# Reading the interface of a minibinder against a folate pathway enzyme

The starting design is a helical minibinder of 78 residues. Its target is 2-amino-4-hydroxy-6-hydroxymethyldihydropteridine pyrophosphokinase, a folate biosynthesis enzyme, here from Bacteroidota. Every structure and binding effect described is predicted by computation, not measured.

Target sequence: MNKAYLLIGGNLGAVKTNLQRARSEISRRIGRVLAASSLYQTAAWGLEDQPDFLNQVLIIQSERSAADMLTIMLQIEQDLGRVRKIKNGPRLIDIDLLFYNDQIINSTAPDLKVPHPLLHTRNFTLYPLAELSPELVHPVLKKTIDALLKECPDSLQVTRLAQDE

Starting design: MDPFLEVLRRAKAFVRRAASGGGLTPEEIVAEAVRLLREFFANDDDEEEQPEAIRYFSFLIFKRFPREVLRLFIRALQ

Modelled complex:
Amino acid sequence: MNKAYLLIGGNLGAVKTNLQRARSEISRRIGRVLAASSLYQTAAWGLEDQPDFLNQVLIIQSERSAADMLTIMLQIEQDLGRVRKIKNGPRLIDIDLLFYNDQIINSTAPDLKVPHPLLHTRNFTLYPLAELSPELVHPVLKKTIDALLKECPDSLQVTRLAQDE
Amino acid sequence: MDPFLEVLRRAKAFVRRAASGGGLTPEEIVAEAVRLLREFFANDDDEEEQPEAIRYFSFLIFKRFPREVLRLFIRALQ
Repeated sequence: MNKAYLLIGGNLGAVKTNLQRARSEISRRIGRVLAASSLYQTAAWGLEDQPDFLNQVLIIQSERSAADMLTIMLQIEQDLGRVRKIKNGPRLIDIDLLFYNDQIINSTAPDLKVPHPLLHTRNFTLYPLAELSPELVHPVLKKTIDALLKECPDSLQVTRLAQDE
Repeated sequence: MDPFLEVLRRAKAFVRRAASGGGLTPEEIVAEAVRLLREFFANDDDEEEQPEAIRYFSFLIFKRFPREVLRLFIRALQ
């Protein structure tokens, strides 16, 4: 039984609804969702006329290997993208694997790096991670998520959305 | 074959390879991203999907690369 942290996000169409669909597919095809962070809104700071981004972290319990999770994540993204309705906009979402147990994975077949190499540089990743697991220790950097958030150089503003997501 | 989904598949494959330490400069990353979008635009007669493809590529770049890469990408699309 494995513990993984996934980052799900989107910026097109009915984003909150699309993230809910992604959570349902993850639960069905990858494993049990142990926890989900609040939605975090990232303004398109410095990029005029870009829509806001929403991101959320999930903690997953699964029997899947990291490579299997990656394969299924990509399938979920494609399957959701096939269902495009003009009224509701495109169903495009992005799913990243942030942590897989305490393992360090640097694979080229498939292309997979765990922990995600940039997670510690981004407020939109660290804030939802810190909501769920502030004391989780990064296996490469040997610091807690809370410590990484405090020292994060990212100046981008991130807003936690209300719990009725 | 849905051309929008093909662009999505290729874009995701590209950004994942580049983020895994492929040794590409910001300019090279932008050039490939623009090339993929132009290929999509050349083969797609549904103009409603072009702005959505651009916004989604921007999102993928924003999440996986330093902000300078996104700025270069937006500038290259002017």

The binder's helix 1 runs along the target's L70 to R84 stretch. Helix 3 lies across the target's strands, setting aromatic side chains against L92, F53 and F124 and basic ones against D94 and D96. Helix 4 reaches the target's L47 and D154. Each new design mutates the running best, initially this starting design, and is compared with it.

## The end of helix 3

The interface after mutating F to M at position 62 is predicted to be about as stable as before. Methionine keeps the packing on the target's F53 and F124, gives up T42 and L156, and gains a backbone hydrogen bond to R122. A flexible hydrophobic chain seems an adequate substitute for the ring, but the mutation is not kept.

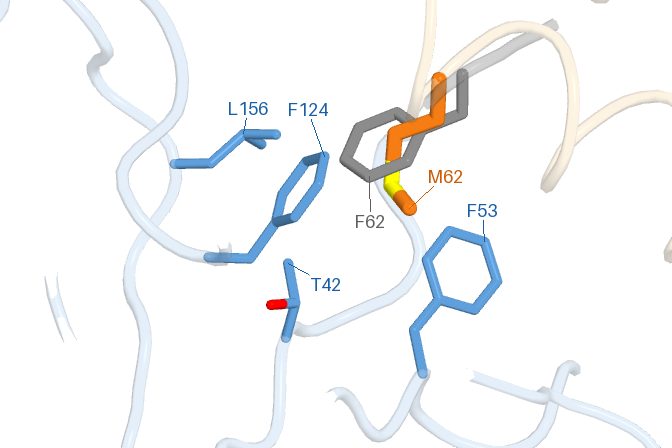
F to M at binder position 62 beside target T42, F53, F124 and L156, with the old side chain gray, the new one orange and target residues blue. Only one of the repeated predictions is pictured each time, with dashes for its possible hydrogen bonds; the text goes by what most predictions agree on, which may be fewer bonds.

Mutating K to W at position 63 leaves the binder's predicted hold looser. Lysine forms salt bridges with the target's D94 and D96. Tryptophan packs widely, reaching L7, I8, G9 and N55, and hydrogen bonds to D96, but it is neutral. The extra packing apparently cannot replace a positive charge beside these aspartates.

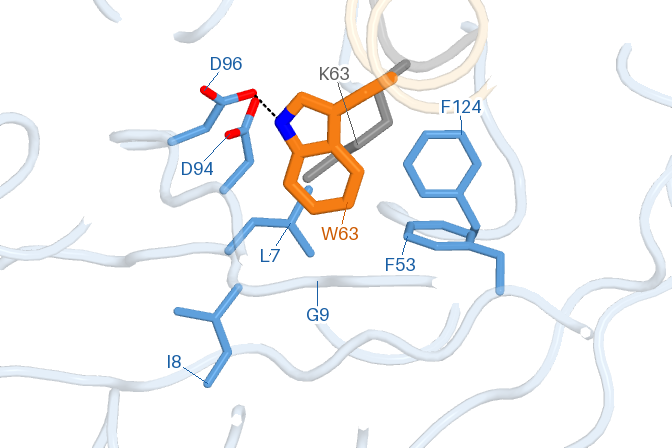
K to W at binder position 63, with target L7, D94, D96 and F124.

Changing L to V at position 60 and F to M at position 65 yields a binder predicted to be equivalent to the running best. The shorter valine only grazes the target's D94, which leucine rests against. Position 65 keeps its hydrogen bond to the target's R122, a backbone interaction that needs no particular side chain. Neither mutation is kept.

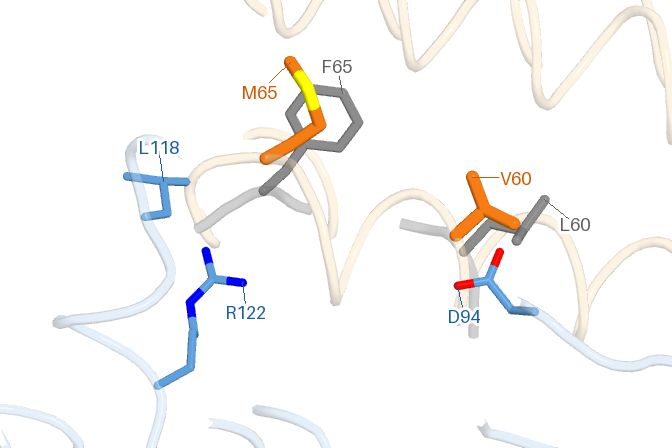
L to V at binder position 60 and F to M at 65, with target D94, L118 and R122.

## Helix 3 and its neighbors

With R to Y at position 55, the modelled interface is much less stable. The arginine packs against the target's L12 and P51, while its backbone hydrogen bonds to N11. The tyrosine design has no reliable pose, so its contacts are unknown. A rigid ring may fit poorly between these target loops.

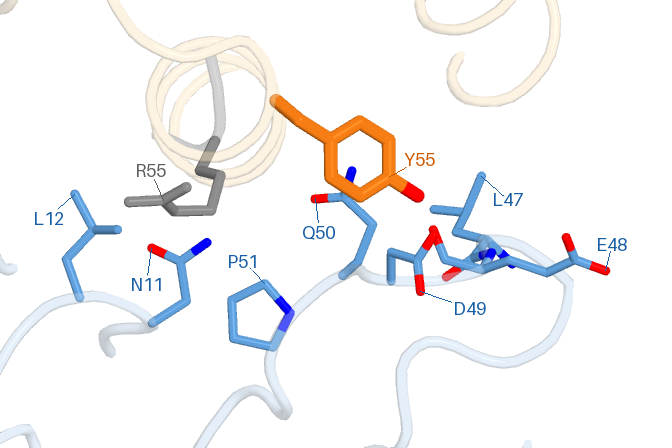
R to Y at binder position 55, overlaid on the earlier pose near target N11, L12 and P51.

Combining Y to L at position 56, F to L at position 62 and P to Q at position 66 leaves the predicted hold far looser, with no dependable placement. In the running best, Y56 lies on the target's L12 and L92 and hydrogen bonds to the I93 backbone, F62 sits against F53 and F124, and P66 hardly meets R122. Removing both rings may cost too much packing, though no single mutation can be blamed.

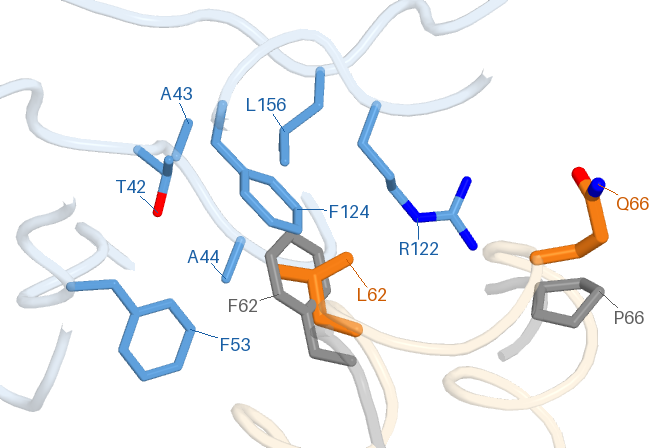
F to L at binder position 62 and P to Q at 66, with target F53, R122 and F124.

Mutating Y to E at position 56 and F to T at position 65 yields a much looser binder in the prediction, again without a trustworthy pose. Glutamate would put a charge against the target's L12 and L92, a poor match for leucines. Threonine might also disturb the binder loop that meets the target's R122.

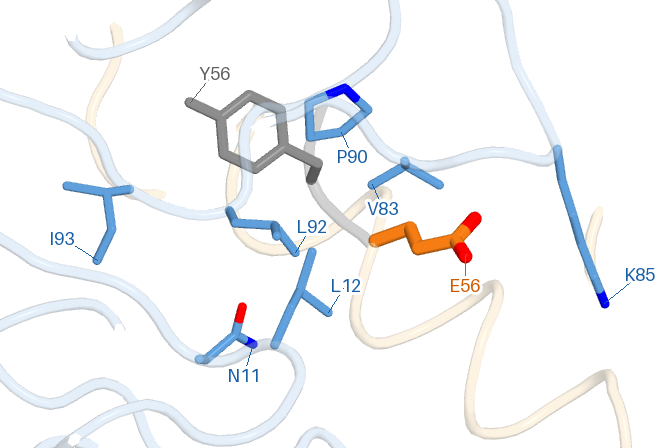
Y to E at binder position 56, with target L12, L92 and I93.

The interface after R to A at position 55, R to H at position 64 and R to Y at position 67 is predicted to be more stable. A55 retains the backbone bond to the target's N11 and the packing on L12. H64 trades salt bridges with the target's D94 and D96 for a hydrogen bond to D94. Y67 replaces a salt bridge to the target's D154 with a hydrogen bond and spreads across W45, R122, F124 and L156. That broad packing is an attractive explanation, but the mutations arrive together. All are carried forward into the new running best.

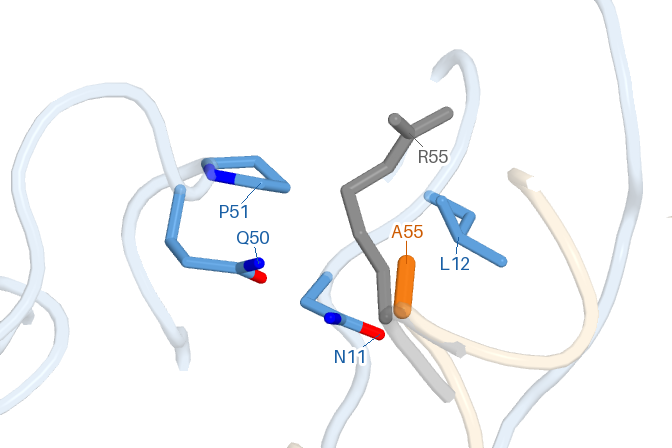
R to A at binder position 55, with target N11, L12, Q50 and P51.

Changing L to F at position 5 and L to H at position 60 leaves the modelled hold far looser, and the binder cannot be placed with confidence. The original L5 rests on the target's G81 and R82, and L60 on D94. A helix surface at a glycine allows close approach, so a larger ring there could push the partners apart, although the histidine may contribute too.

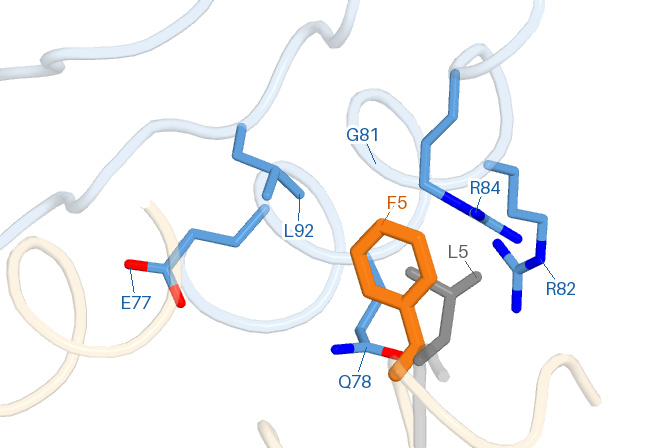
L to F at binder position 5, overlaid on the earlier pose near target Q78, G81 and R82.

## Around the target's D94

Mutating K to R at position 63 yields a binder predicted to be tighter. Arginine keeps the salt bridge to the target's D94, loses the one to D96, and adds hydrogen bonds to N55 and the backbones of L7, I8 and D94. Its guanidinium group can donate in several directions while remaining charged, which likely suits this polar site. This design becomes the running best.

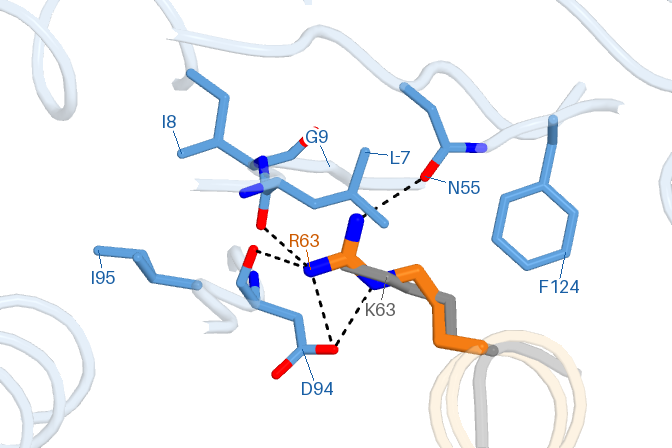
K to R at binder position 63, with target L7, I8, N55 and D94.

The interface after R to L at position 16, E to D at position 49 and R to Y at position 63 is predicted to be less stable. L16 only brushes the target's L70, where arginine packs, and D49 preserves the salt bridges to R84 and K85. Y63 still hydrogen bonds to the target's N55 but loses the D94 salt bridge and the bonds to the strand backbones. As with tryptophan, lost charge is a likely contributor.

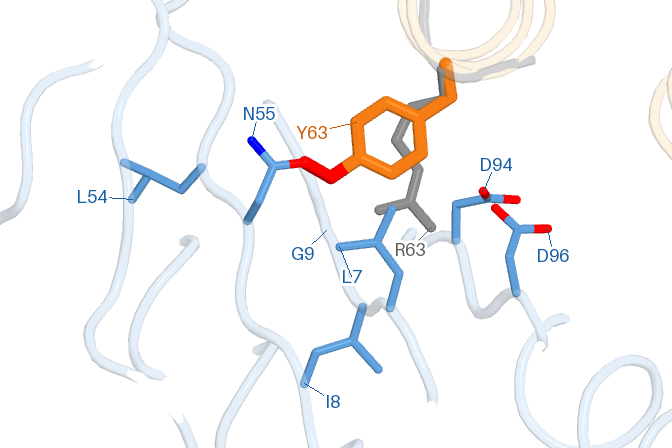
R to Y at binder position 63, with target L7, I8, N55 and D94.

Mutating K to A at position 12 leaves the predicted hold looser. Lysine reaches from helix 1 to pack on the target's L74 and form salt bridges with E77 and D94, whereas alanine makes no lasting contact. The binder's R16 takes over both salt bridges, apparently without making up the loss.

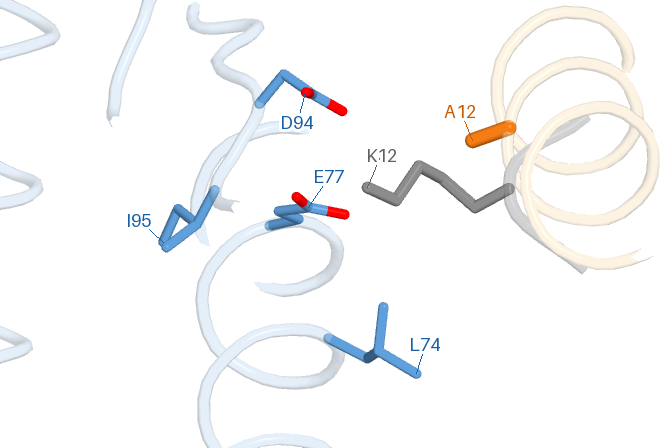
K to A at binder position 12, with target L74, E77, D94 and I95.

## The aromatic patch and the flanking loops

Changing F to L at position 62 and P to S at position 66 yields a looser binder in the model. Leucine keeps the target's F53 and L156 but loses F124, as does the binder's Y67. Serine gives up proline's faint contact with the target's L118. Thinner coverage of F124 may matter, as may a more flexible binder loop.

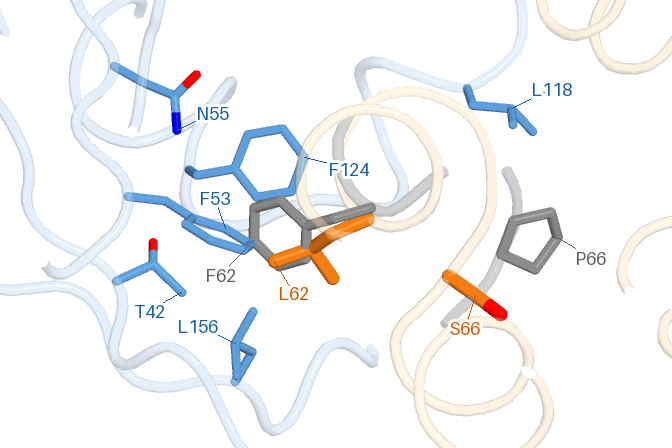
F to L at binder position 62 and P to S at 66, with target F53, L118, F124 and L156.

With R to K at position 17 and E to D at position 52, the interface is predicted to be more stable. K17 lies against the target's D111 just as arginine does. The shorter D52 packs on the target's L12 instead of P90, and the binder's E49 gains packing on R84. These small shifts do not clearly explain the gain. Both mutations join the running best.

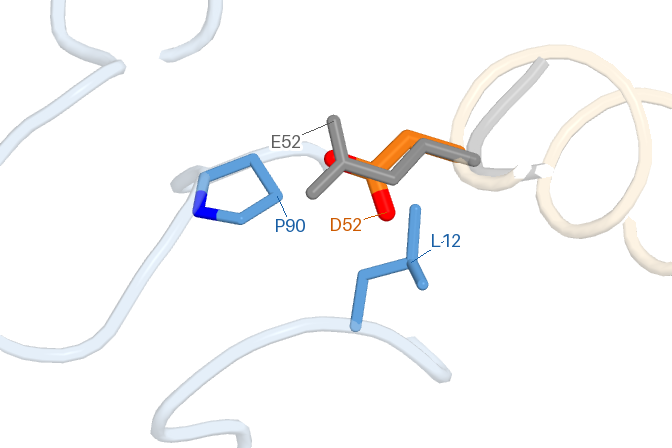
E to D at binder position 52, with target L12 and P90.

Combining F to L at position 4, E to Y at position 49 and L to V at position 70 leaves the computed hold looser. L4 keeps the target's L92 but exchanges R84 for P90. Y49 loses glutamate's packing on the target's K85 and its salt bridge with R84, and V70 no longer reaches W45. Both edges of the interface give up contacts, so the cost may be shared.

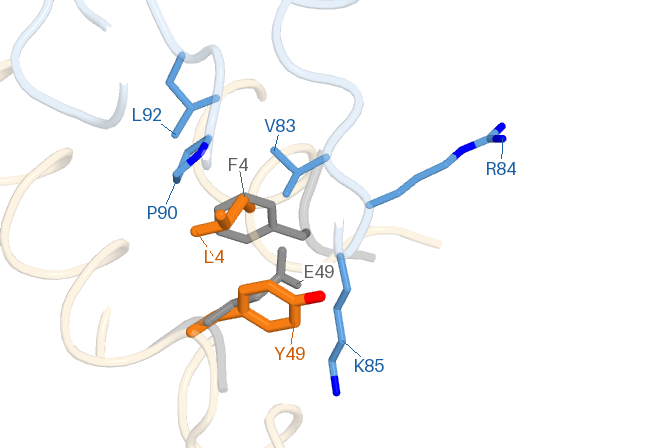
F to L at binder position 4 and E to Y at 49, with target R84, K85, P90 and L92.

## The target's strands and nearby surface

Mutating L to M at position 8 and R to Y at position 63 yields a binder predicted to be much looser. M8 packs on the target's L92 as leucine does. Y63 again forfeits the D94 salt bridge and the strand backbone bonds, and the binder's Y56 loses contact with the target's I93. Position 63 is the likelier cause, since every design with an aromatic residue there is predicted to weaken.

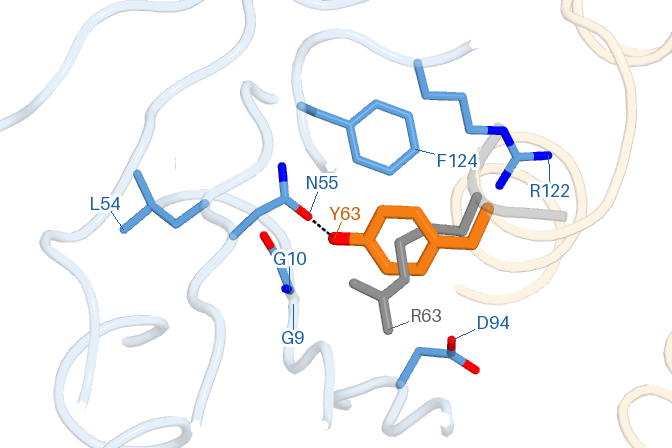
R to Y at binder position 63, with target G9, N55, D94 and F124.

The modelled interface after Y to F at position 56 and F to M at position 62 is about as stable as before. F56 cannot hydrogen bond to the target's I93 backbone, yet it packs on L12, L92 and I93, suggesting that the ring matters more than the hydroxyl. M62 again covers the target's F53 and F124. The running best stays unchanged.

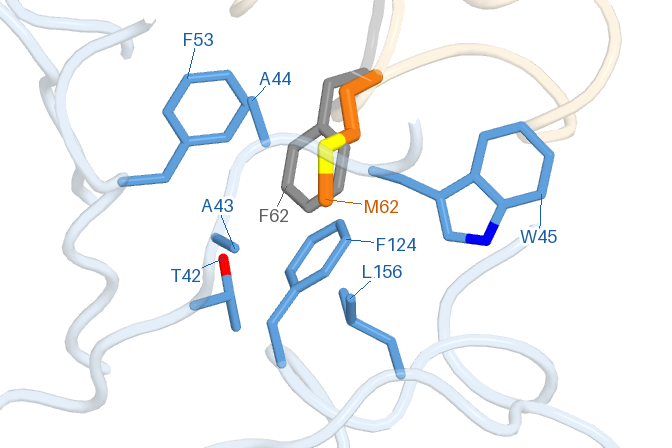
F to M at binder position 62, with target A44, W45, F53 and F124.

Changing K to S at position 17, F to Y at position 62 and Y to R at position 67 leaves the predicted hold about as it was. S17 scarcely reaches the target's D111. Y62 keeps F53 and F124 and adds hydrogen bonds to T42 and N55. R67 retains W45 and bonds to S155 but sheds tyrosine's broader packing. Gains and losses may cancel, which cautions against treating Y67 as essential. These mutations are not kept.

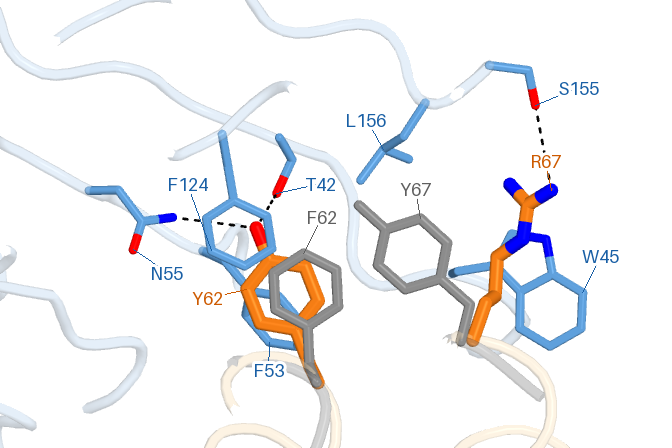
F to Y at binder position 62 and Y to R at 67, with target T42, W45, N55, F124 and S155.

## What this target asks of a binder

The best design overall carries K17, D52, A55, R63, H64 and Y67. It has a confidently modelled interface and is predicted to bind far better than the starting design.

Final design: MDPFLEVLRRAKAFVRKAASGGGLTPEEIVAEAVRLLREFFANDDDEEEQPDAIAYFSFLIFRHFPYEVLRLFIRALQ

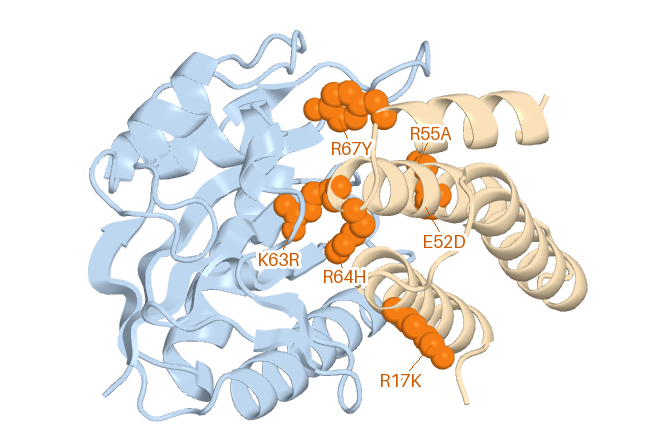
The final complex, with the target pale blue, the binder pale orange and side chains that differ from the start as orange spheres.

The predictions favor positive charge facing the target's acidic center. Arginine at binder position 63 pairs with the target's D94 and bonds to the surrounding strands, while lysine at position 12 spans the target's E77 and D94. These are the positions best supported by single mutations.

Around that center, the predictions favor hydrophobic coverage: an aromatic ring at binder position 56 against the target's L92, and F, M or perhaps Y at position 62 against F53 and F124. The binder's F59, never varied, covers the target's G9 to N11. Alanine at 55, histidine at 64 and tyrosine at 67 are supported only as a group, as are lysine at 17 and aspartate at 52.

The predictions argue against aromatic residues at binder position 63, tyrosine at 55 and alanine at 12. With less certainty, because the mutations come in combination, they also disfavor losing the ring at 56, leucine at 62, larger rings in place of the leucines at 5 and 60, and removing the acid at 49 that faces the target's R84.